User: The target is a STAS domain-containing protein from Nitrospiria.

Target sequence: MQWGLQILPDAVVVRIFGLPDHSLGEMFEKATERAMSLENRKVLVDFSDVESIGPMGLTFCAYGLYHLQGLGIPVALIQPPASLLPILSMHGMKEFPVVFNHECDARTLN

Starting nanobody: EVQLVESGGRLVRTGGSLRLSCAASGSTSSIKLLGWFRQAPGKEREVVALIFVKDGATWHADFVKGRFTISRDNAKNTVYLQMNSLKPEDTAVYYCAAVNFGEFATYWGQGTQVTVSS

Here is the predicted structure of the unmutated complex.
Amino acid sequence: MQWGLQILPDAVVVRIFGLPDHSLGEMFEKATERAMSLENRKVLVDFSDVESIGPMGLTFCAYGLYHLQGLGIPVALIQPPASLLPILSMHGMKEFPVVFNHECDARTLN
Amino acid sequence: EVQLVESGGRLVRTGGSLRLSCAASGSTSSIKLLGWFRQAPGKEREVVALIFVKDGATWHADFVKGRFTISRDNAKNTVYLQMNSLKPEDTAVYYCAAVNFGEFATYWGQGTQVTVSS
């Protein structure tokens, strides 16, 4: 897996390439850190180059999304693989990430 | 380091119930997420259920929803998987896993075999 951060005035965009793995841990930690320093603290997670997610990718995504939600940081997912969608209904979560097909739409997240 | 030891796997009949246990020991303070995974012969390992340490929030895979329940005993550092209404397709080696974000690592147990006979 490879990933990159893009810092925009209104969001932190995380772009993911290849098969998600344990590197998601560092990715979400850095994205959270950067979002906490922004006035508009939202995170966009771009899965458009990800075709599938394995059990480790799913596990680390579940934690990262749960963590961001717990900090009140709005999260949008861009083109998440279908196998990720069920974790959006976890028990005990109060708010869930919004799913978009396009980054331009995801940037409208409030 | 974290050590995970699963127990409770055995042969059961279709429709039966089973409870798996996973004891965690070692440097557990940085563990944020615990879970159960399974791997059937010739198949990829898959996530069965997850539990978040902070507040006990849980997630269960659709293929076990309503039948399996993950839980945790904070006092014992033990994670459980209650398995009800077992089916032959639940036959697999079940693994406990712990995620440590401070080390960006996942720790695995050795696995426990669950076999569901018709």

All structures and binding effects here are computed, not measured, and may be mistaken.

Binder Phe52, in CDR2, rests against the target's Ala62, Tyr63, Tyr66 and Met90 (numbering runs sequentially along each chain). Tell me what F52I does to predicted affinity.

Reply: It raises predicted affinity greatly, and this mutant becomes the template for further substitutions. Ile52 keeps all those contacts except Ala62. Elsewhere, binder Thr106 gains a hydrogen bond to target Thr59 and binder Trp108 reaches target Pro55, while binder Val47 leaves target Leu58. The smaller side chain may let the nanobody settle more snugly.

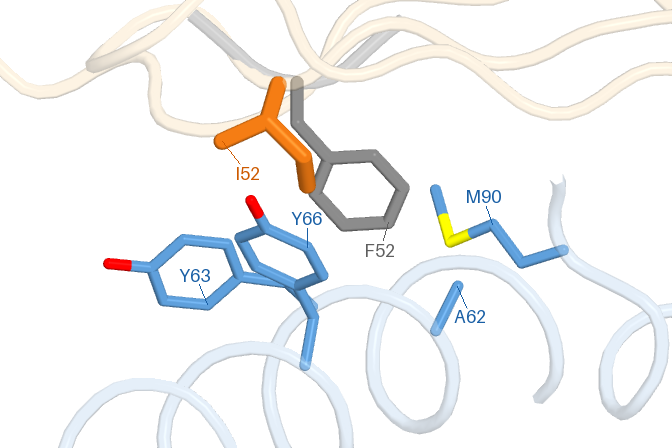
F52I, with the old side chain gray, the new one orange, and target Ala62, Tyr63, Tyr66 and Met90 blue. The close-ups each come from a single predicted structure, whose polar contacts are dashed; the text goes by what most predictions agree on, which may be fewer bonds.

User: Binder Thr106, in CDR3, touches target Met56 besides making that bond to Thr59. Indicate whether T106F raises, lowers or preserves predicted binding.

Reply: It lowers predicted binding. The ring contacts target Met56, Thr59 and Phe60 but cannot make the hydrogen bond, and the added packing apparently fails to compensate.

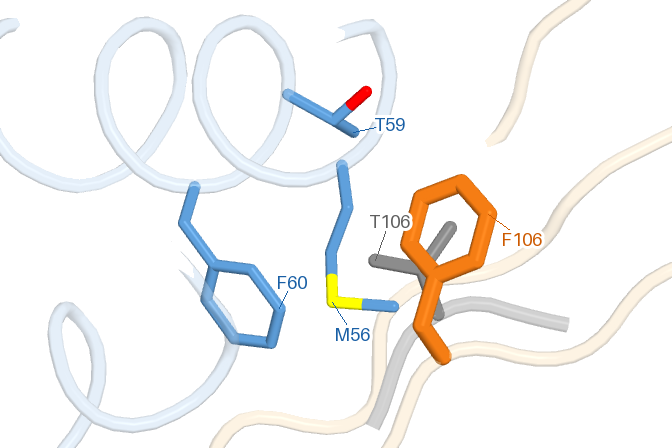
T106F beside target Met56, Thr59 and Phe60.

User: Binder Phe101, in CDR3, lies against target Gly25, Phe60 and Tyr63. Rank F101H against the template: which is expected to bind more strongly?

Reply: The template, by a wide predicted margin. His101 keeps the two aromatic partners but loses Gly25. Binder Ala57 and Thr106 also lose target Tyr66 and Met56, respectively, though binder Val47 regains target Leu58. A smaller, more polar ring probably suits this hydrophobic patch poorly.

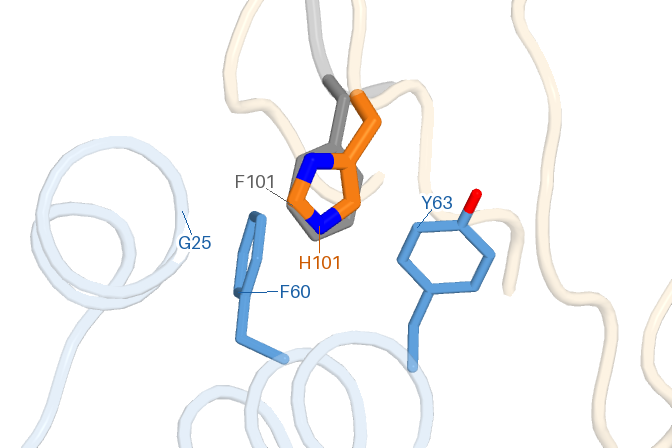
F101H with target Gly25, Phe60 and Tyr63.

User: Binder Asp55, in CDR2, touches target Tyr66 and hydrogen-bonds to it. Hypothetically, would D55V make binding worse or better?

Reply: Much worse, by prediction. The mutant cannot be placed reliably on the target, so its contacts are unknown. Valine's side chain cannot accept a hydrogen bond, which is a plausible cause.

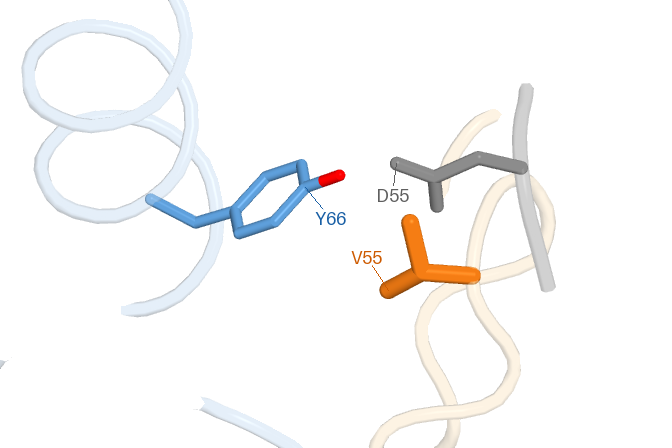
D55V next to target Tyr66.

User: Binder Thr58, in CDR2, only grazes target Met90, His91 and Gly92. Tell me what T58L does to affinity.

Reply: It lowers computed affinity. Leu58 skims the same target loop, at His91, Gly92 and Met93. Such faint contacts do not explain the loss.

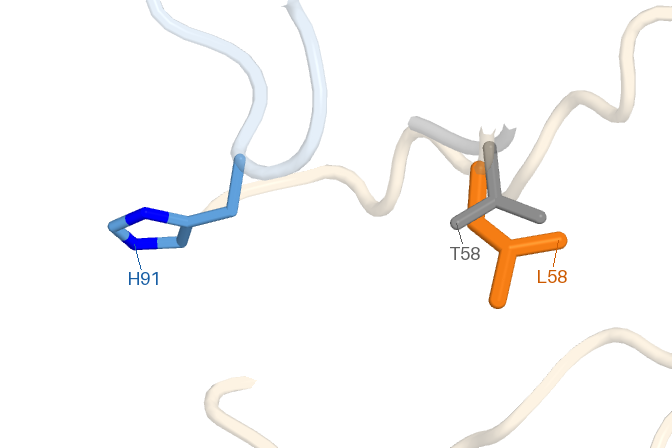
T58L near target His91.

User: Binder Lys32, in CDR1, leans on target Tyr63. Indicate whether K32L raises, lowers or preserves binding.

Reply: It sharply lowers predicted binding, and no dependable arrangement of the complex emerges. Lysine can lay its long chain across an aromatic ring while keeping its charge in water, which branched leucine may be unable to mimic.

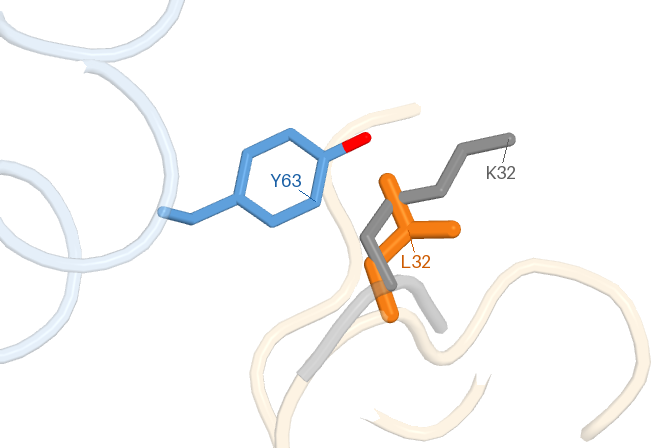
K32L alongside target Tyr63.

User: Binder Ile52 contacts target Tyr63, Tyr66 and Met90. Rank I52M against the template: which binds more strongly?

Reply: The template is predicted to be far stronger. Met52 reaches the same three residues, but binder Ala57 loses target Tyr66 and binder Thr106 loses target Met56. Since phenylalanine also trails isoleucine, a compact, branched shape seems to matter more here than hydrophobicity alone.

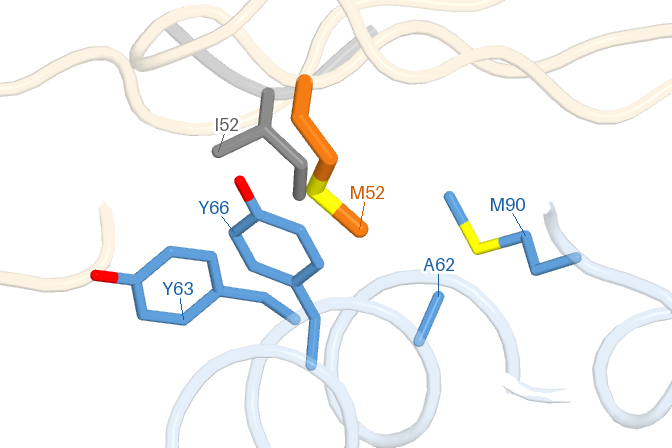
I52M among target Ala62, Tyr63, Tyr66 and Met90.

User: Binder Phe104, in CDR3, sits on target Gly25 and Glu26. Hypothetically, would F104I make binding worse or better?

Reply: Far worse in the prediction, which yields no trustworthy placement. Glycine leaves a shallow spot on the target helix, and a flat ring probably covers it better than a branched chain does.

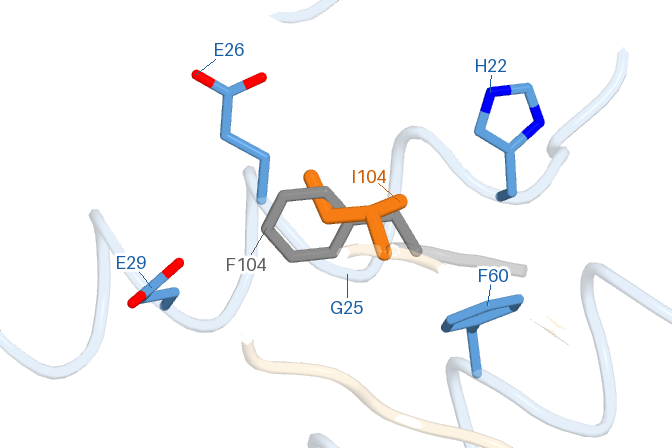
F104I with target His22, Gly25, Glu26, Glu29 and Phe60.

User: Binder Asp55 has its contact and hydrogen bond with target Tyr66. Tell me what D55L does to affinity.

Reply: Modelled affinity drops steeply, and the binder's position becomes uncertain. Leucine resembles aspartate in shape more than valine does, yet both fail, suggesting that the polar carboxylate is what counts.

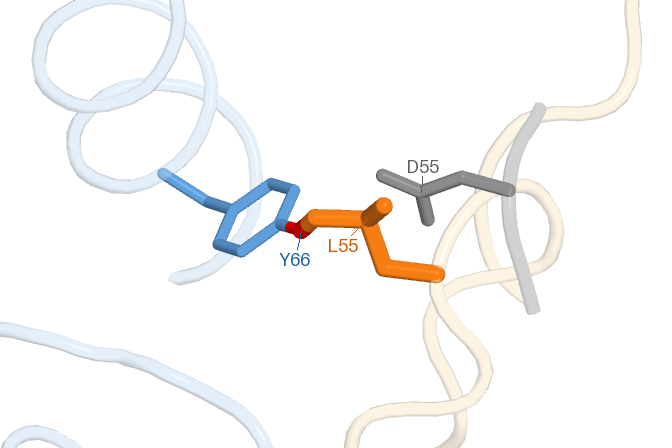
D55L beside target Tyr66.

User: Binder Asn100, in CDR3, just brushes target Phe60. Indicate whether N100D raises, lowers or preserves binding.

Reply: It raises predicted binding, so the template is now F52I+N100D. Asp100 touches Phe60 just as lightly, leaving the gain unexplained by contacts. The charge might influence the shape of CDR3.

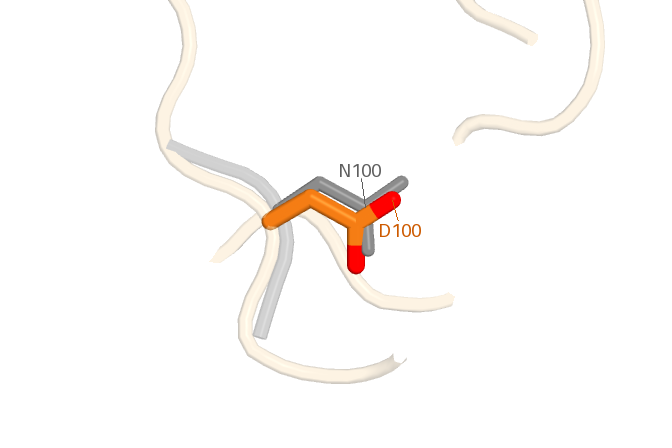
N100D, with no target residue close enough to draw.

User: In this template, binder Phe104 covers target Gly25, Glu26, Glu29 and Phe60. Rank F104K against it: which binds more strongly?

Reply: The template, by a large computed margin. Lys104 keeps Gly25 and Glu26 and forms a salt bridge with Glu29, but loses Phe60. Binder Phe37 and Leu50 part from target Thr59 and Met90, respectively, while binder Val47 gains target Leu58. A salt bridge competes with water and probably cannot repay the lost ring packing.

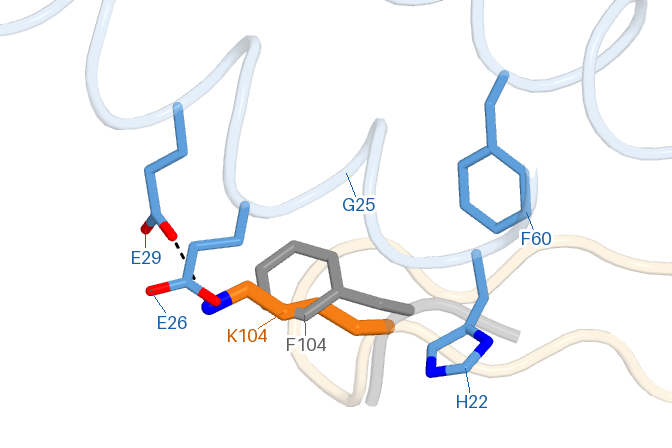
F104K facing target His22, Gly25, Glu26, Glu29 and Phe60.

User: Binder Thr106 touches target Met56 and hydrogen-bonds to target Thr59. Hypothetically, would T106N make binding worse or better?

Reply: Neither; predicted binding is about the same, and the template keeps threonine. Asn106 reproduces both interactions, suggesting that either small polar side chain can serve.

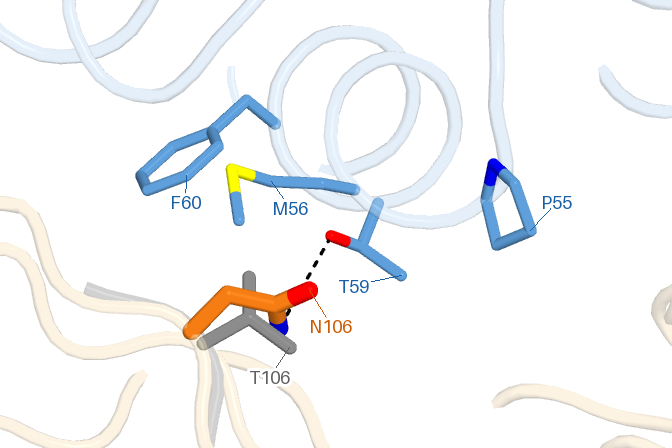
T106N with target Pro55, Met56, Thr59 and Phe60.

User: Binder Phe104 still lies on target Gly25, Glu26, Glu29 and Phe60. Tell me what F104I does to affinity with Asp100 in the binder.

Reply: It again lowers predicted affinity greatly. Ile104 gives up all four partners and touches only target His22. The wider interface shifts too: binder Phe37 and Val47 gain contacts, but binder Phe37 and Val99 lose target Thr59, and binder Leu50 loses target Met90. The ring appears to help seat the whole nanobody.

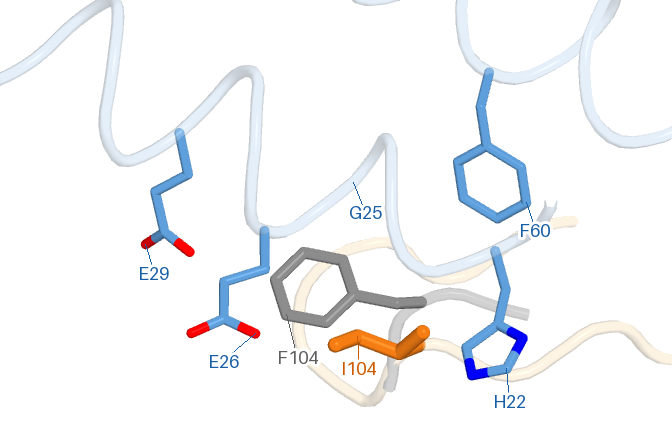
F104I in the Asp100 template, with target His22, Gly25, Glu26, Glu29 and Phe60.

User: Binder Val99, in CDR3, nestles against target Thr59 and Phe60. Indicate whether V99K raises, lowers or preserves binding.

Reply: It lowers expected binding severely, with no convincing bound position. A long, charged side chain probably finds neither room nor enough water where valine fits.

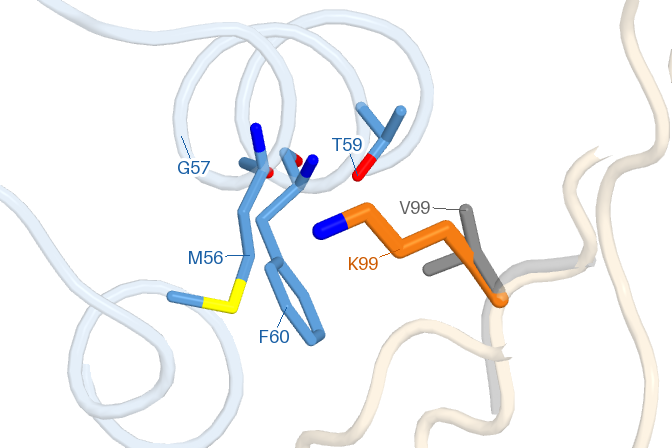
V99K laid onto the template's pose, with target Met56, Gly57, Thr59 and Phe60.

User: Binder Phe101 meets target Gly25, Phe60 and Tyr63. Rank F101K against the template: which binds more strongly?

Reply: The template is modelled as much stronger. The mutant's placement is too uncertain to assign contacts. Together with histidine, lysine suggests that this patch needs a large nonpolar partner.

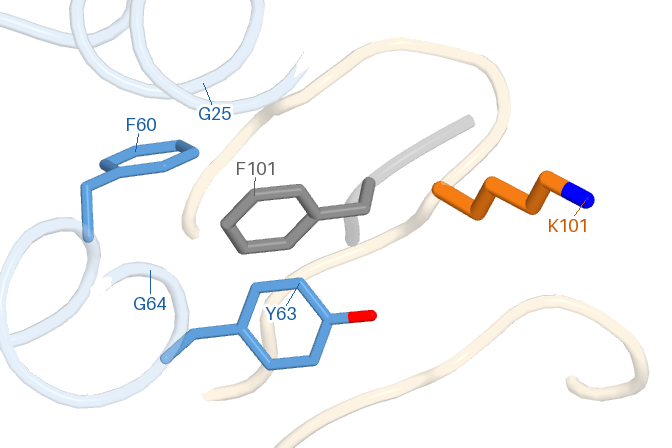
F101K near target Gly25, Phe60, Tyr63 and Gly64.

User: Binder Thr106 retains its contact with target Met56 and its bond to target Thr59. Hypothetically, would T106A make binding worse or better?

Reply: Worse, according to the prediction. Ala106 still touches Met56 but lacks the hydrogen bond. That bond is the likely distinction, since threonine and asparagine make it and both outrank alanine and phenylalanine.

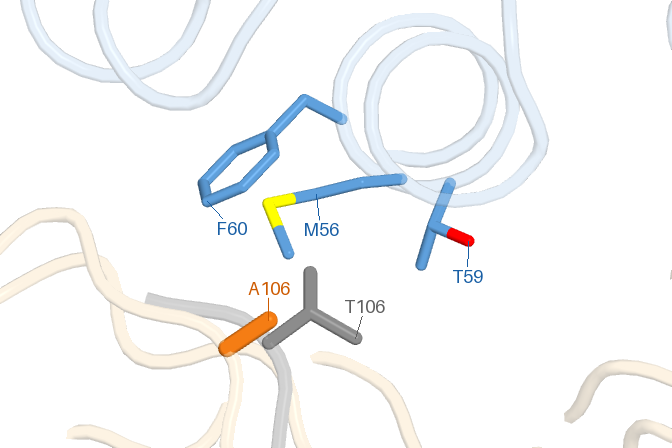
T106A beside target Met56, Thr59 and Phe60.

User: Binder Leu34, in CDR1, has no consistent contact with the target. Tell me what L34M does to affinity.

Reply: It raises predicted affinity and joins the template. Met34 makes no lasting target contact either, so the interface offers no explanation. This position usually points into a nanobody's core, where methionine might adjust the support for the binding loops.

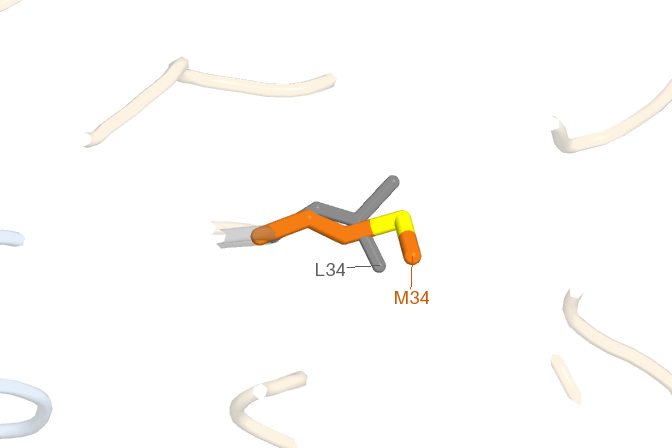
L34M, with no target residue near enough to show.

User: Which design is best overall, and what does this target want from a binder?

Reply: The best is L34M+F52I+N100D, predicted to bind far better than the start, with a confidently modelled interface.

Its sequence: EVQLVESGGRLVRTGGSLRLSCAASGSTSSIKLMGWFRQAPGKEREVVALIIVKDGATWHADFVKGRFTISRDNAKNTVYLQMNSLKPEDTAVYYCAAVDFGEFATYWGQGTQVTVSS

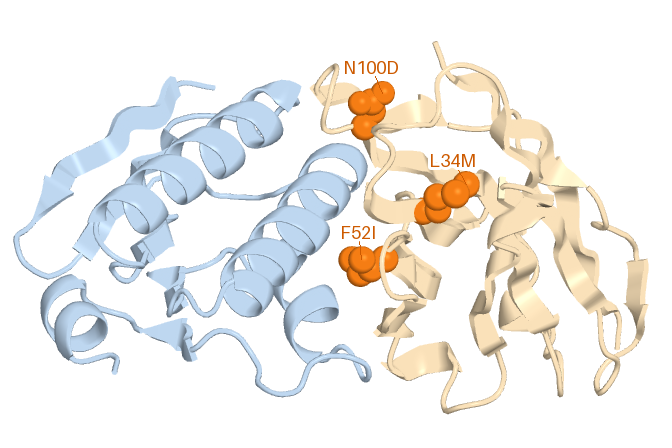
The whole final complex, with the target pale blue, the binder pale orange, and the side chains from L34M+F52I+N100D as orange spheres.

The predictions favor close packing along the target helix bearing Thr59, Phe60, Tyr63 and Tyr66. In the binder, that means small, nonpolar Val99, compact Ile52, and Lys32 lying against target Tyr63. The rings of binder Phe101 and Phe104 extend the packing to the helix around target Gly25. Binder Leu33, Phe37, Ala57, Trp59 and Trp108 also make contacts, though no mutant tests them.

The predictions also favor two hydrogen bonds: binder Asp55 to target Tyr66, and threonine or asparagine at binder position 106 to target Thr59. Binder Met34 and Asp100 seem to help indirectly.

In the binder, they argue against lysine at 99, replacing the phenylalanines at 101 and 104, nonpolar side chains at 55 or 106, phenylalanine or methionine at 52, and leucine at 32 or 58.